Replacements at the Interface of a Plasmid Stabilization Protein and an 80-Residue Minibinder

The target is a plasmid stabilization protein from an unclassified member of Candidatus Omnitrophota; the sequence shown may be one domain of it.

Target sequence: MIQFLYKAKFKKLFLELSDQEKELVILADEEIRDYYVTGKASYGLRIKRLYSDKVEGEVFEARVSSSLRILWTKQKNEIIFALLGTHNDLQRFLKNL

Starting binder sequence: QALEELLAALEAYENGGGREKSPAYVDVWLALTDLLAVDDPDLRGVSLESLSPETQRRIQRARKEWIRERRRRRDDDDDD

Computed backbone of the complex, before any changes:
């Protein structure tokens, strides 16, 4: 049984987005949820693992739009949506932990 | 309370039509994320399974409707 949780920083970044970007983030979020329930990734989501020796568990990114990515962590049965940004923003964030 | 916000948002989504449905679902989704916040220890014990079966069905229906519509639009924009 997988539990999906949300960090305050993720929600803060979400609220700063345009209305169109907000809807795209919600769509990506819901498709990631479906992936962990069904085992099938949506077309265009492009889930990619990111590596960091500073994060417990696994770190993933997925495509929200051409430049916007969503980052979550997975540890056991806990999925935590943690960040929004470009791929480089996410890599920089992981490096500076 | 986050549950009260969720129920109000669901009612607004279900009663809205056409163009109002998409932004109304944003409010449903936000209320759900407040229930599932990891940085608030008072809310960590709340799960979607603790909601009534009727509320769970309403959430699932709204979610499926919204995803279907938005996925169709995204595919049109990103298809290529």
């Amino acid at each position: 049984m997988i539990q999906f949780l949300y960090k305050a920083k993720f929600k803060k970044l979400f609220l700063e987005l345009s209305d169109q970007e907000k809807e795209l983030v919600i769509l990506a979020d819901e498709e990631i949820r479906d992936y962990y329930v069904t085992g099938k990734a949506s077309y265009g989501l492009r889930i990619k693992r990111l590596y960091s020796d500073k994060v417990e568990g696994e770190v993933f990114e997925a495509r929200v739009s051409s430049s916007l990515r969503i980052l979550w962590t997975k540890q056991k049965n806990e999925i935590i949506f943690a960040l929004l940004g470009t791929h480089n923003d996410l890599q920089r964030f992981l490096k500076n932990l | 309370q986050a549950l009260e916000e969720l129920l109000a948002a669901l009612e607004a989504y279900e009663n809205g039509g056409g163009r109002e449905k998409s932004p109304a679902y944003v409010d449903v989704w936000l209320a759900l994320t407040d229930l599932l916040a990891v940085d608030d220890p008072d809310l960590r014990g709340v799960s979607l399974e603790s909601l009534s079966p009727e509320t769970q069905r309403r959430i699932q229906r709204a979610r499926k409707e919204w995803i279907r519509e938005r996925r169709r639009r995204r595919d049109d924009d990103d298809d290529d």

Every structure here is a computed model, and each verdict on binding is derived from how the modelled interface was rated, not from a laboratory measurement.

1. The first trial made a single replacement in the starting design, the first incumbent: tryptophan 66 to phenylalanine. The variant is expected to bind about as well as the incumbent, which was kept. Position 66 lies in the binder's third helix, where tryptophan rested against the target's Glu23, Ile26 and Leu27. Phenylalanine touched the same three residues, probably because a smaller aromatic ring is still large and nonpolar enough for this patch. Elsewhere, the binder's Ser22 lost its hydrogen bond to the target's Glu23.

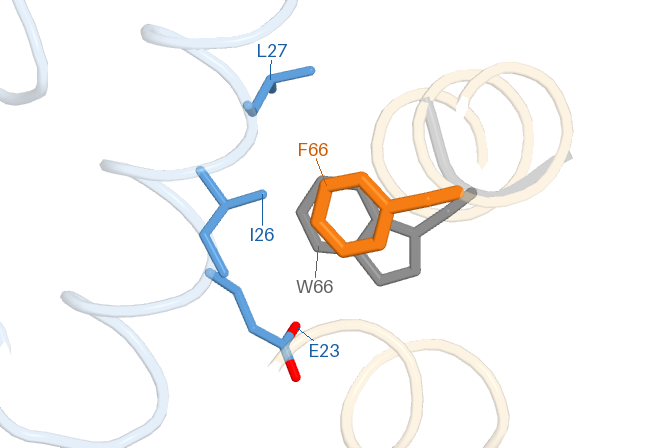
Tryptophan 66 to phenylalanine, with the old side chain in gray, the new one in orange and the target's Glu23, Ile26 and Leu27 in blue. These views use one predicted model apiece and draw its polar contacts as dashes; the description keeps to bonds found in a majority of the models.

2. Two replacements came together: threonine 33 to histidine and arginine 71 to asparagine. The pair is predicted to destabilize the complex severely, and the incumbent stayed. In the second helix, threonine 33 had lain against the target's Tyr6, and histidine still did. In the third helix, arginine 71 had paired with the target's Glu31, whereas asparagine made no lasting contact. Losing a positive charge opposite a glutamate may have contributed, but the trial cannot separate the two changes.

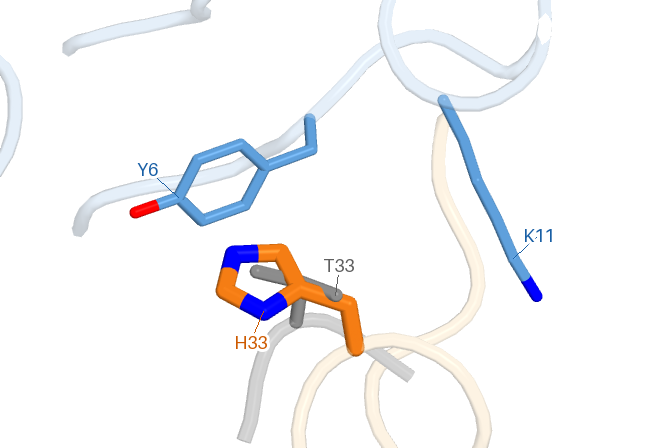
Threonine 33 to histidine, near the target's Tyr6 and Lys11.

3. Aspartate 34 to isoleucine was combined with arginine 44 to tyrosine. A far weaker binder is expected, so neither replacement was carried forward. Aspartate 34, in the second helix, had formed a salt bridge with the target's Lys11; arginine 44, in a loop, had formed one with the target's Glu78. Neither new side chain held any steady contact, and the binder settled in a shifted position, where its Tyr25 lost its contacts with Ile26 and Glu30. The likely cause is the loss of two charge pairs that uncharged side chains cannot replace.

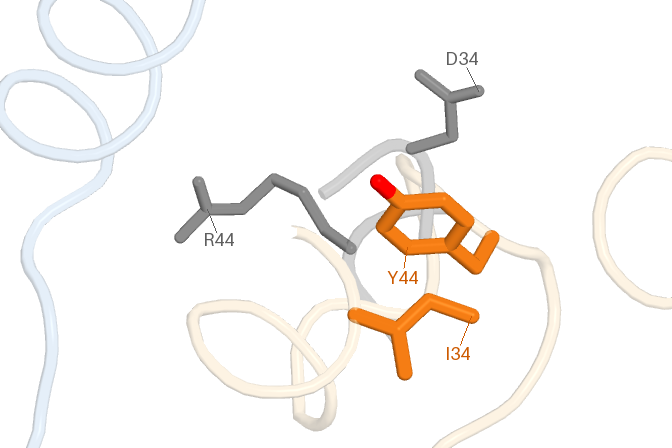
Aspartate 34 to isoleucine and arginine 44 to tyrosine, with the old binder laid onto the new pose and no target residue close enough to be drawn.

4. This trial paired tyrosine 25 to serine with arginine 63 to histidine. The variant is predicted to be a much weaker binder, and the incumbent remained. Tyrosine 25, in the second helix, had covered the target's Ile26 and hydrogen-bonded to Glu30. Arginine 63, in the third helix, had formed a salt bridge with that same Glu30. The model could not place the variant reliably, so its new contacts cannot be read. Serine is much smaller than tyrosine, which may have weakened the hold on Ile26, though either replacement could be responsible.

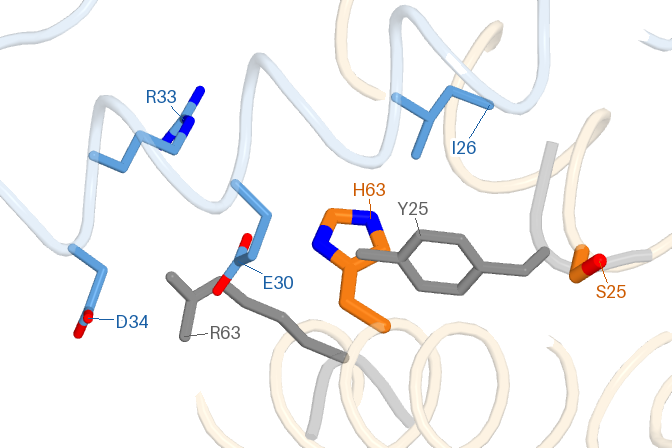
Tyrosine 25 to serine and arginine 63 to histidine, near the target's Ile26, Glu30, Arg33 and Asp34.

5. Tyrosine 25 to glutamate was tried alongside arginine 71 to glutamine. Together they are predicted to destabilize the complex by a wide margin, and the incumbent was retained. Again the model offered no trustworthy placement. The old side chains had met the target's Ile26 and Glu30 from position 25, and Glu31 from position 71. One plausible reason is electrostatic: the pair adds a negative charge and removes a positive one beside an acidic stretch of the target.

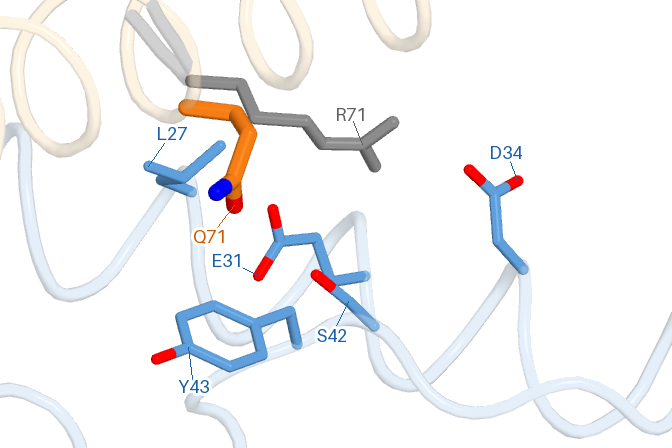
Arginine 71 to glutamine, with the variant laid onto the earlier design's pose, near the target's Leu27, Glu31, Asp34, Ser42 and Tyr43.

6. Aspartate 78 to alanine was a lone replacement near the end of the third helix. No real change in binding is expected, and the incumbent stood. Neither aspartate nor alanine held a steady contact with the target. A position that does not touch the partner can often change without much consequence, which fits this result.

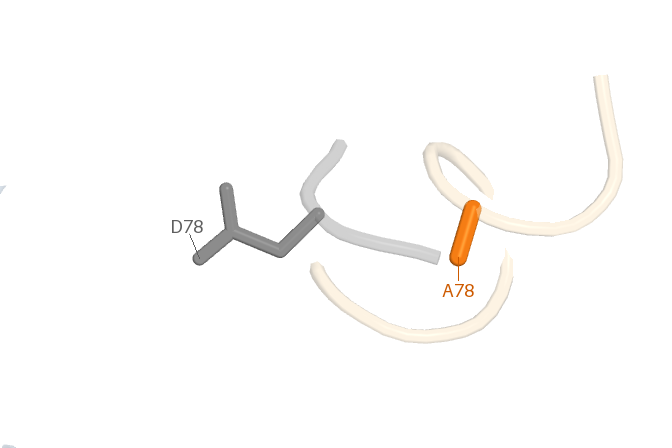
Aspartate 78 to alanine, with the old binder laid onto the new pose and no target residue close enough to be drawn.

7. Tyrosine 25 to arginine was joined by aspartate 78 to histidine. The variant is predicted to be roughly level with the incumbent, which was kept. Arginine 25 still lay against the target's Ile26, but exchanged the tyrosine's hydrogen bond to Glu30 for a salt bridge with Glu23. Histidine 78 touched nothing steadily. The binder also shifted, and its Arg70 lost its own salt bridge with Glu23. A positive charge is plausibly tolerated at position 25 because glutamates lie nearby.

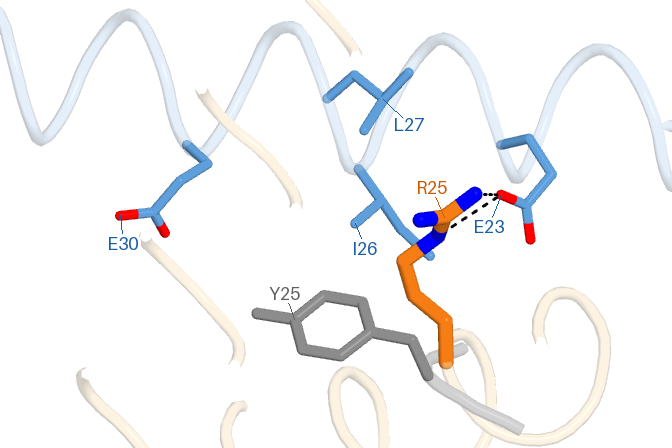
Tyrosine 25 to arginine, near the target's Glu23, Ile26, Leu27 and Glu30.

8. Aspartate 39 to tyrosine and aspartate 78 to tyrosine were introduced together. The outcome is a much weaker predicted binder, and both were dropped. Aspartate 39 sits in the loop after the second helix, where its side chain had hydrogen-bonded to the backbone of the target's Ala8. Position 78 had made no contact. The variant's placement was too uncertain to interpret. Tyrosine is bulkier than aspartate and lacks its charge, which may suit this lysine-rich edge poorly, but the pair was not separated.

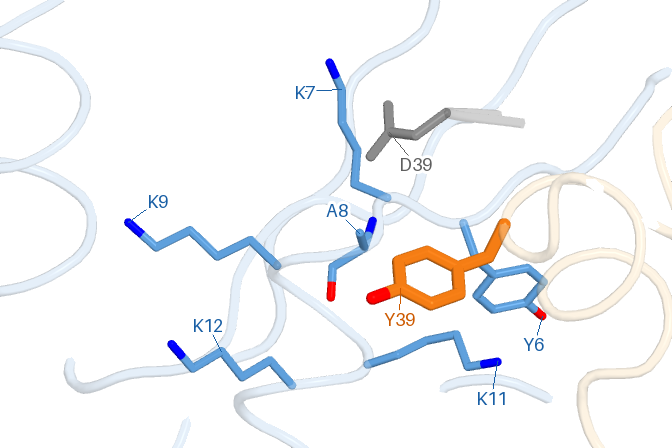
Aspartate 39 to tyrosine, with the variant laid onto the earlier design's pose, near the target's Tyr6, Lys7, Ala8, Lys9, Lys11 and Lys12.

9. Tryptophan 29 to tyrosine was combined with isoleucine 67 to leucine. This variant is predicted to stabilize the complex relative to the incumbent, and it became the new incumbent with both replacements. In the second helix, tyrosine 29 kept every contact the tryptophan had made: the target's Phe10, Phe14, Ile26 and Asp29, including the hydrogen bond to Asp29. In the third helix, leucine 67 kept Glu30 but lost Leu27, and the binder's Arg71 lost its salt bridge with Glu31. These contacts do not account for the gain, nor do they show which replacement produced it.

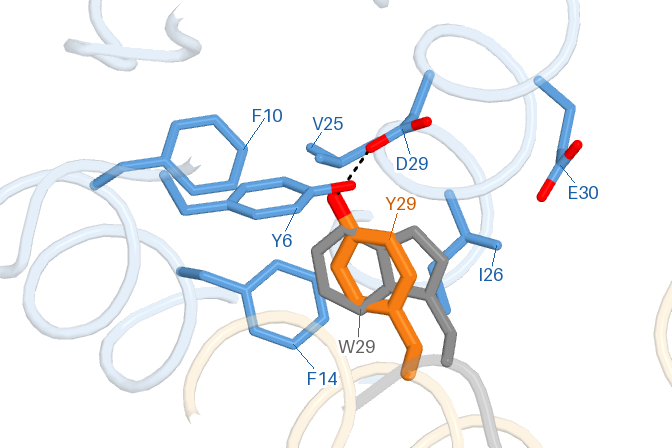
Tryptophan 29 to tyrosine, near the target's Tyr6, Phe10, Phe14, Val25, Ile26, Asp29 and Glu30.

10. Tyrosine 29 to phenylalanine was paired with tryptophan 66 to phenylalanine. The double variant is expected to be a weaker binder than the incumbent, which was retained. Phenylalanine 29 kept the tyrosine's neighbors and added the target's Tyr6, but it has no hydroxyl group, and the hydrogen bond to Asp29 disappeared. Phenylalanine 66 preserved the tryptophan's contacts with Glu23 and Ile26. The missing hydrogen bond is a reasonable suspect, though not an isolated one.

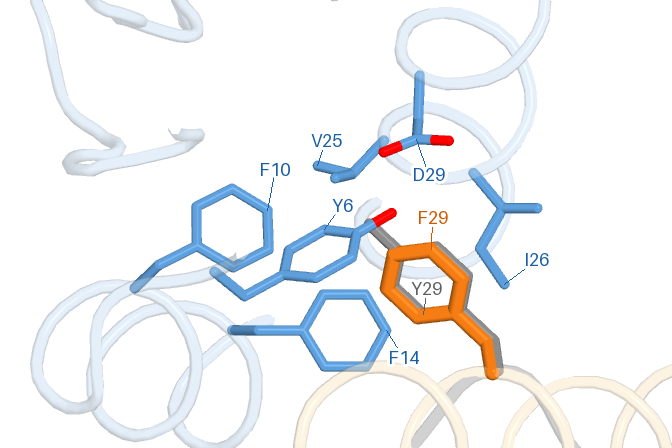
Tyrosine 29 to phenylalanine, near the target's Tyr6, Phe10, Phe14, Val25, Ile26 and Asp29.

11. Valine 26 to alanine and leucine 36 to aspartate, both in the second helix, formed the next pair. They are predicted to destabilize the complex, and neither was kept. Valine 26 had rested on the target's Phe14 and Ile26; the smaller alanine reached only Lys22. Aspartate 36 kept the leucine's contacts with Leu5 and Tyr6, and the backbone hydrogen bond to Tyr6. Even so, a charged group is probably a poor neighbor for nonpolar Leu5. The two effects cannot be told apart.

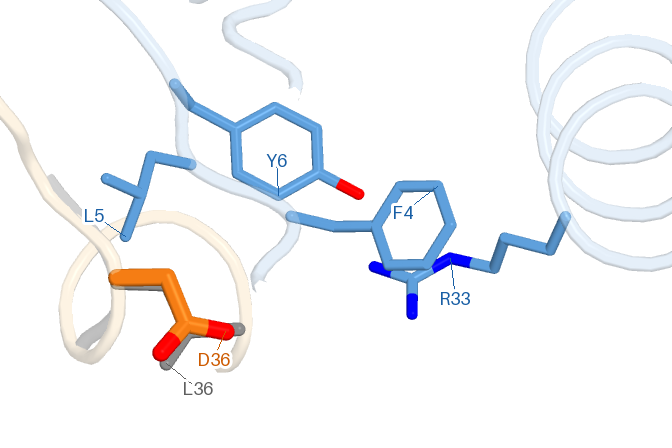
Leucine 36 to aspartate, near the target's Phe4, Leu5, Tyr6 and Arg33.

12. Leucine 36 to arginine was tested alone. A far weaker binder is predicted, and the incumbent stayed in place. Arginine lost the leucine's contacts with the target's Leu5 and Tyr6, together with the backbone hydrogen bond. The binder shifted: its Leu35 now met Tyr6 and Phe14, while Tyr25, Val26 and Tyr29 each lost a contact. A long, charged side chain appears unsuited to a site that leucine had filled with a nonpolar one.

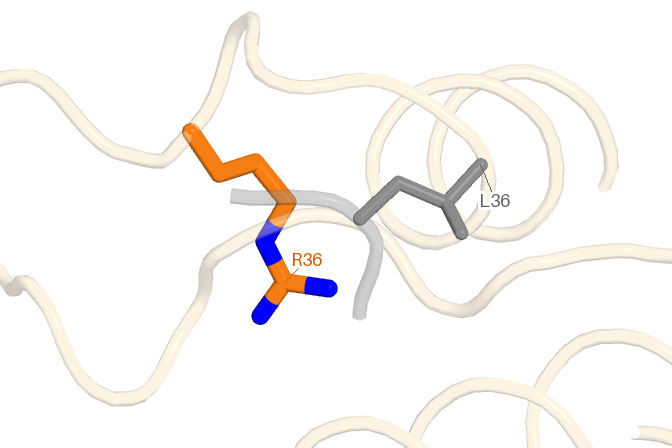
Leucine 36 to arginine, with the old binder laid onto the new pose and no target residue close enough to be drawn.

13. Tyrosine 29 to phenylalanine appeared again, this time with leucine 36 to glutamine. The variant is expected to be a weaker binder, and the incumbent was kept. Glutamine 36 held the leucine's contacts and added side-chain hydrogen bonds to the backbone of the target's Phe4 and to Arg33. Phenylalanine 29 once more lost the bond to Asp29 while keeping its packing. The added polar contacts evidently did not compensate, and the lost hydrogen bond may be part of the reason.

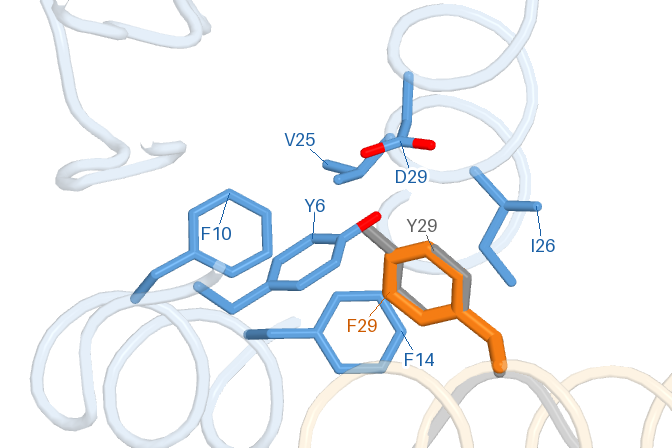
Tyrosine 29 to phenylalanine, in the variant that also carries glutamine 36, near the target's Tyr6, Phe10, Phe14, Val25, Ile26 and Asp29.

14. Tyrosine 29 to proline was made together with arginine 63 to tyrosine. Severe destabilization of the complex is predicted, and both were discarded. No reliable placement emerged, so the new contacts are unknown. Those at stake were the tyrosine's cluster around Phe10, Phe14, Ile26 and Asp29, and the arginine's salt bridge with Glu30. Proline commonly disrupts helices, and position 29 lies within one, which offers a likely but unisolated explanation.

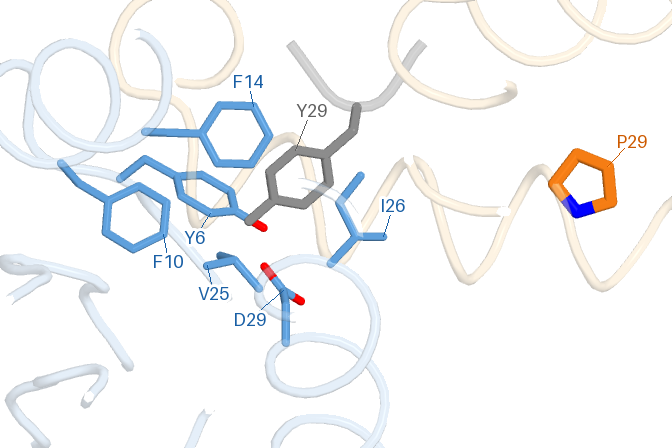
Tyrosine 29 to proline, with the variant laid onto the earlier design's pose, near the target's Tyr6, Phe10, Phe14, Val25, Ile26 and Asp29.

15. Tryptophan 66 to phenylalanine returned, now beside arginine 70 to valine, also in the third helix. The pair is predicted to make a stronger binder, and both replacements entered the new incumbent. Phenylalanine 66 kept the contacts with Glu23 and Ile26. Arginine 70 had formed a salt bridge with Glu23; valine gave that up and rested against Glu23 and Leu27 instead. The binder's Leu67 also gained Ile26 and Leu27. More nonpolar contact around these residues may explain the gain, but the credit belongs to the pair.

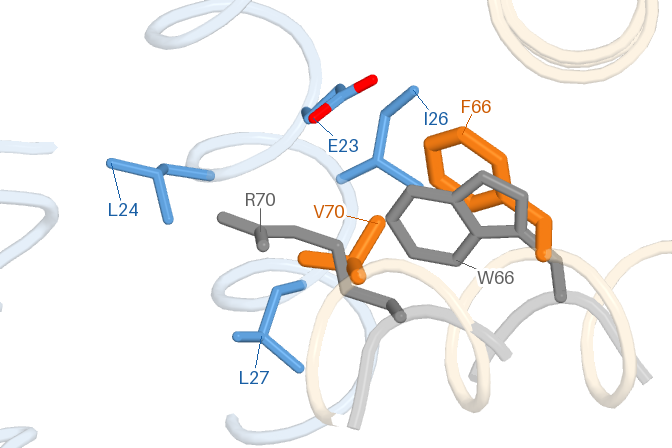
Tryptophan 66 to phenylalanine and arginine 70 to valine, near the target's Glu23, Leu24, Ile26 and Leu27.

16. Tyrosine 29 to threonine was combined with arginine 71 to tryptophan. The variant is expected to bind far more weakly, and the incumbent was retained. Threonine still touched the target's Phe14 and Ile26 but lost Phe10 and Asp29, including the hydrogen bond. Tryptophan 71 kept the arginine's contact with Leu27. Threonine is probably too small to fill the space the tyrosine had occupied, although the second replacement may also have mattered.

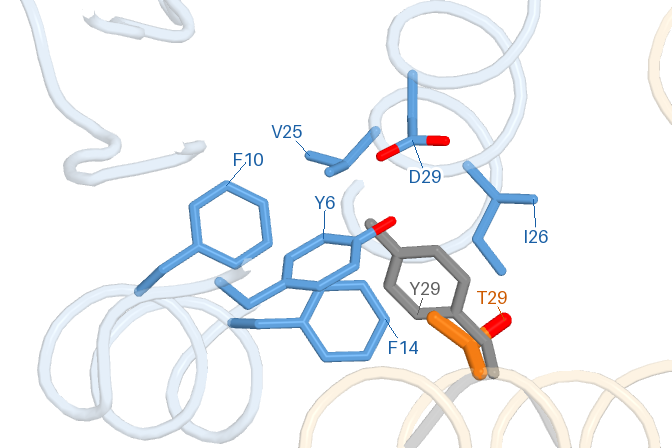
Tyrosine 29 to threonine, near the target's Tyr6, Phe10, Phe14, Val25, Ile26 and Asp29.

17. Phenylalanine 66 to methionine and leucine 67 to tyrosine changed neighboring positions in the third helix. Together they are predicted to destabilize the complex, and the incumbent held. Methionine 66 lost the phenylalanine's contacts with Glu23 and Ile26. Tyrosine 67 kept Leu27 and Glu30 and gained Glu31, but lost Ile26. Reduced nonpolar contact with Ile26 is a plausible cause, shared between the two changes.

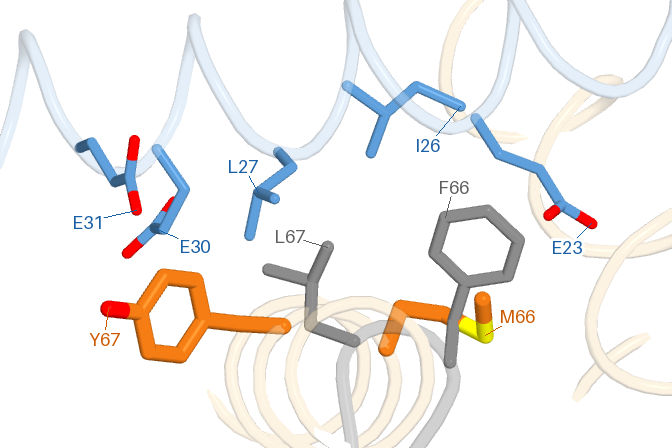
Phenylalanine 66 to methionine and leucine 67 to tyrosine, near the target's Glu23, Ile26, Leu27, Glu30 and Glu31.

18. Threonine 33 to lysine was a single replacement in the second helix. It is predicted to weaken binding greatly, and the incumbent remained. Lysine still lay against the target's Tyr6, but its positive charge came close to the target's Arg33, and the binder's Tyr29 lost Phe10. Repulsion between like charges is the likeliest explanation.

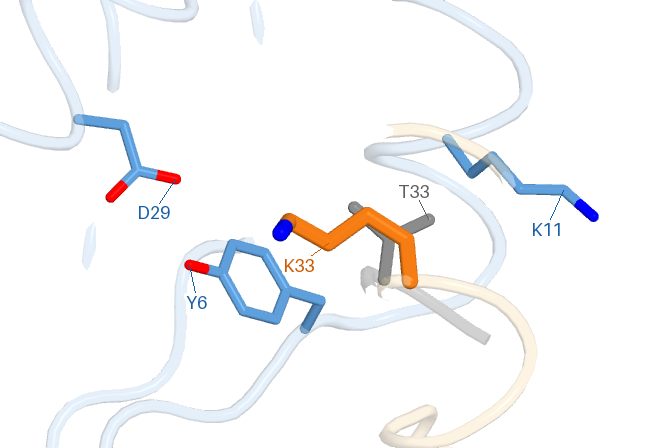
Threonine 33 to lysine, near the target's Tyr6, Lys11 and Asp29.

19. Arginine 63 to lysine, in the third helix, was also made alone. The variant is predicted to be a stronger binder than the incumbent, and it took the incumbent's place. Lysine kept the salt bridge with the target's Glu30 and also rested against that residue, a contact the arginine no longer made in the preceding design. Keeping the positive charge fits the result, but does not by itself explain why lysine surpassed arginine.

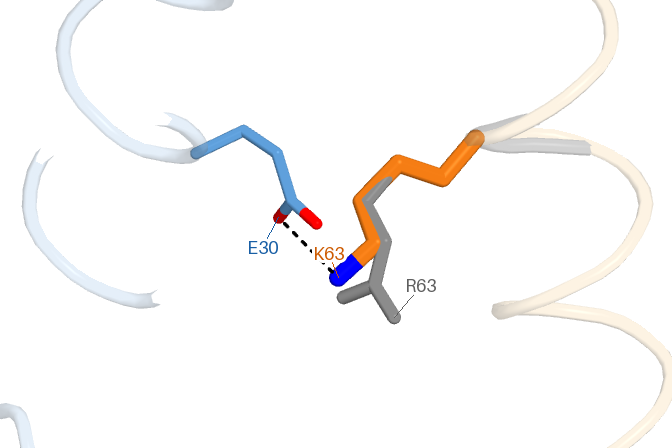
Arginine 63 to lysine, near the target's Glu30.

The last variant is the overall best and is predicted to bind far more strongly than the starting design. It carries five replacements: tyrosine 29, lysine 63, phenylalanine 66, leucine 67 and valine 70.

Final binder sequence: QALEELLAALEAYENGGGREKSPAYVDVYLALTDLLAVDDPDLRGVSLESLSPETQRRIQRAKKEFLREVRRRRDDDDDD

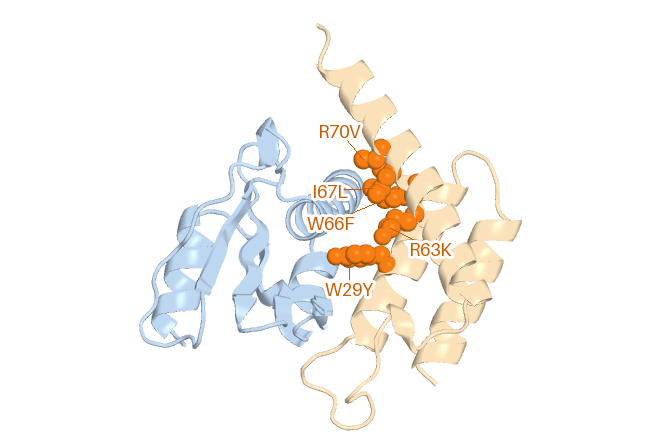
The whole final complex, with the target in pale blue, the binder in pale orange and the side chains that differ from the start shown as orange spheres.

What this target wants, as far as the predictions show, is a nonpolar core bordered by well-placed charges. In the binder's second helix, position 29 favors tyrosine, which can meet the target's Phe10, Phe14 and Ile26 while hydrogen-bonding to Asp29. Phenylalanine fared worse in both of its trials, and threonine and proline much worse, though always with a second replacement present. Position 36 favors leucine against Leu5 and Tyr6. Arginine alone was very damaging there, while aspartate and glutamine appeared only in weaker pairs.

In the third helix, phenylalanine 66, leucine 67 and valine 70 together cover Glu23, Ile26, Leu27 and Glu30. Tryptophan and phenylalanine were interchangeable at position 66 in the starting design; methionine was part of a weaker pair.

Charge depends on place. Position 63 favors a positive side chain facing Glu30, with lysine ahead of arginine. Position 34 offers a negative charge to Lys11, and the only trial that removed it did much worse, though in a pair. Position 33 should avoid lysine, which approaches Arg33; threonine is the better-supported choice. Position 25 accepted tyrosine or arginine, while serine and glutamate occurred in much weaker pairs. Position 78, which makes no contact, tolerated alanine.

The predictions therefore favor keeping the aromatic and nonpolar contacts, matching charges to their opposites, and avoiding charge at position 36 or undersized side chains at position 29. Where replacements were tested only in pairs, these remain leads rather than settled rules.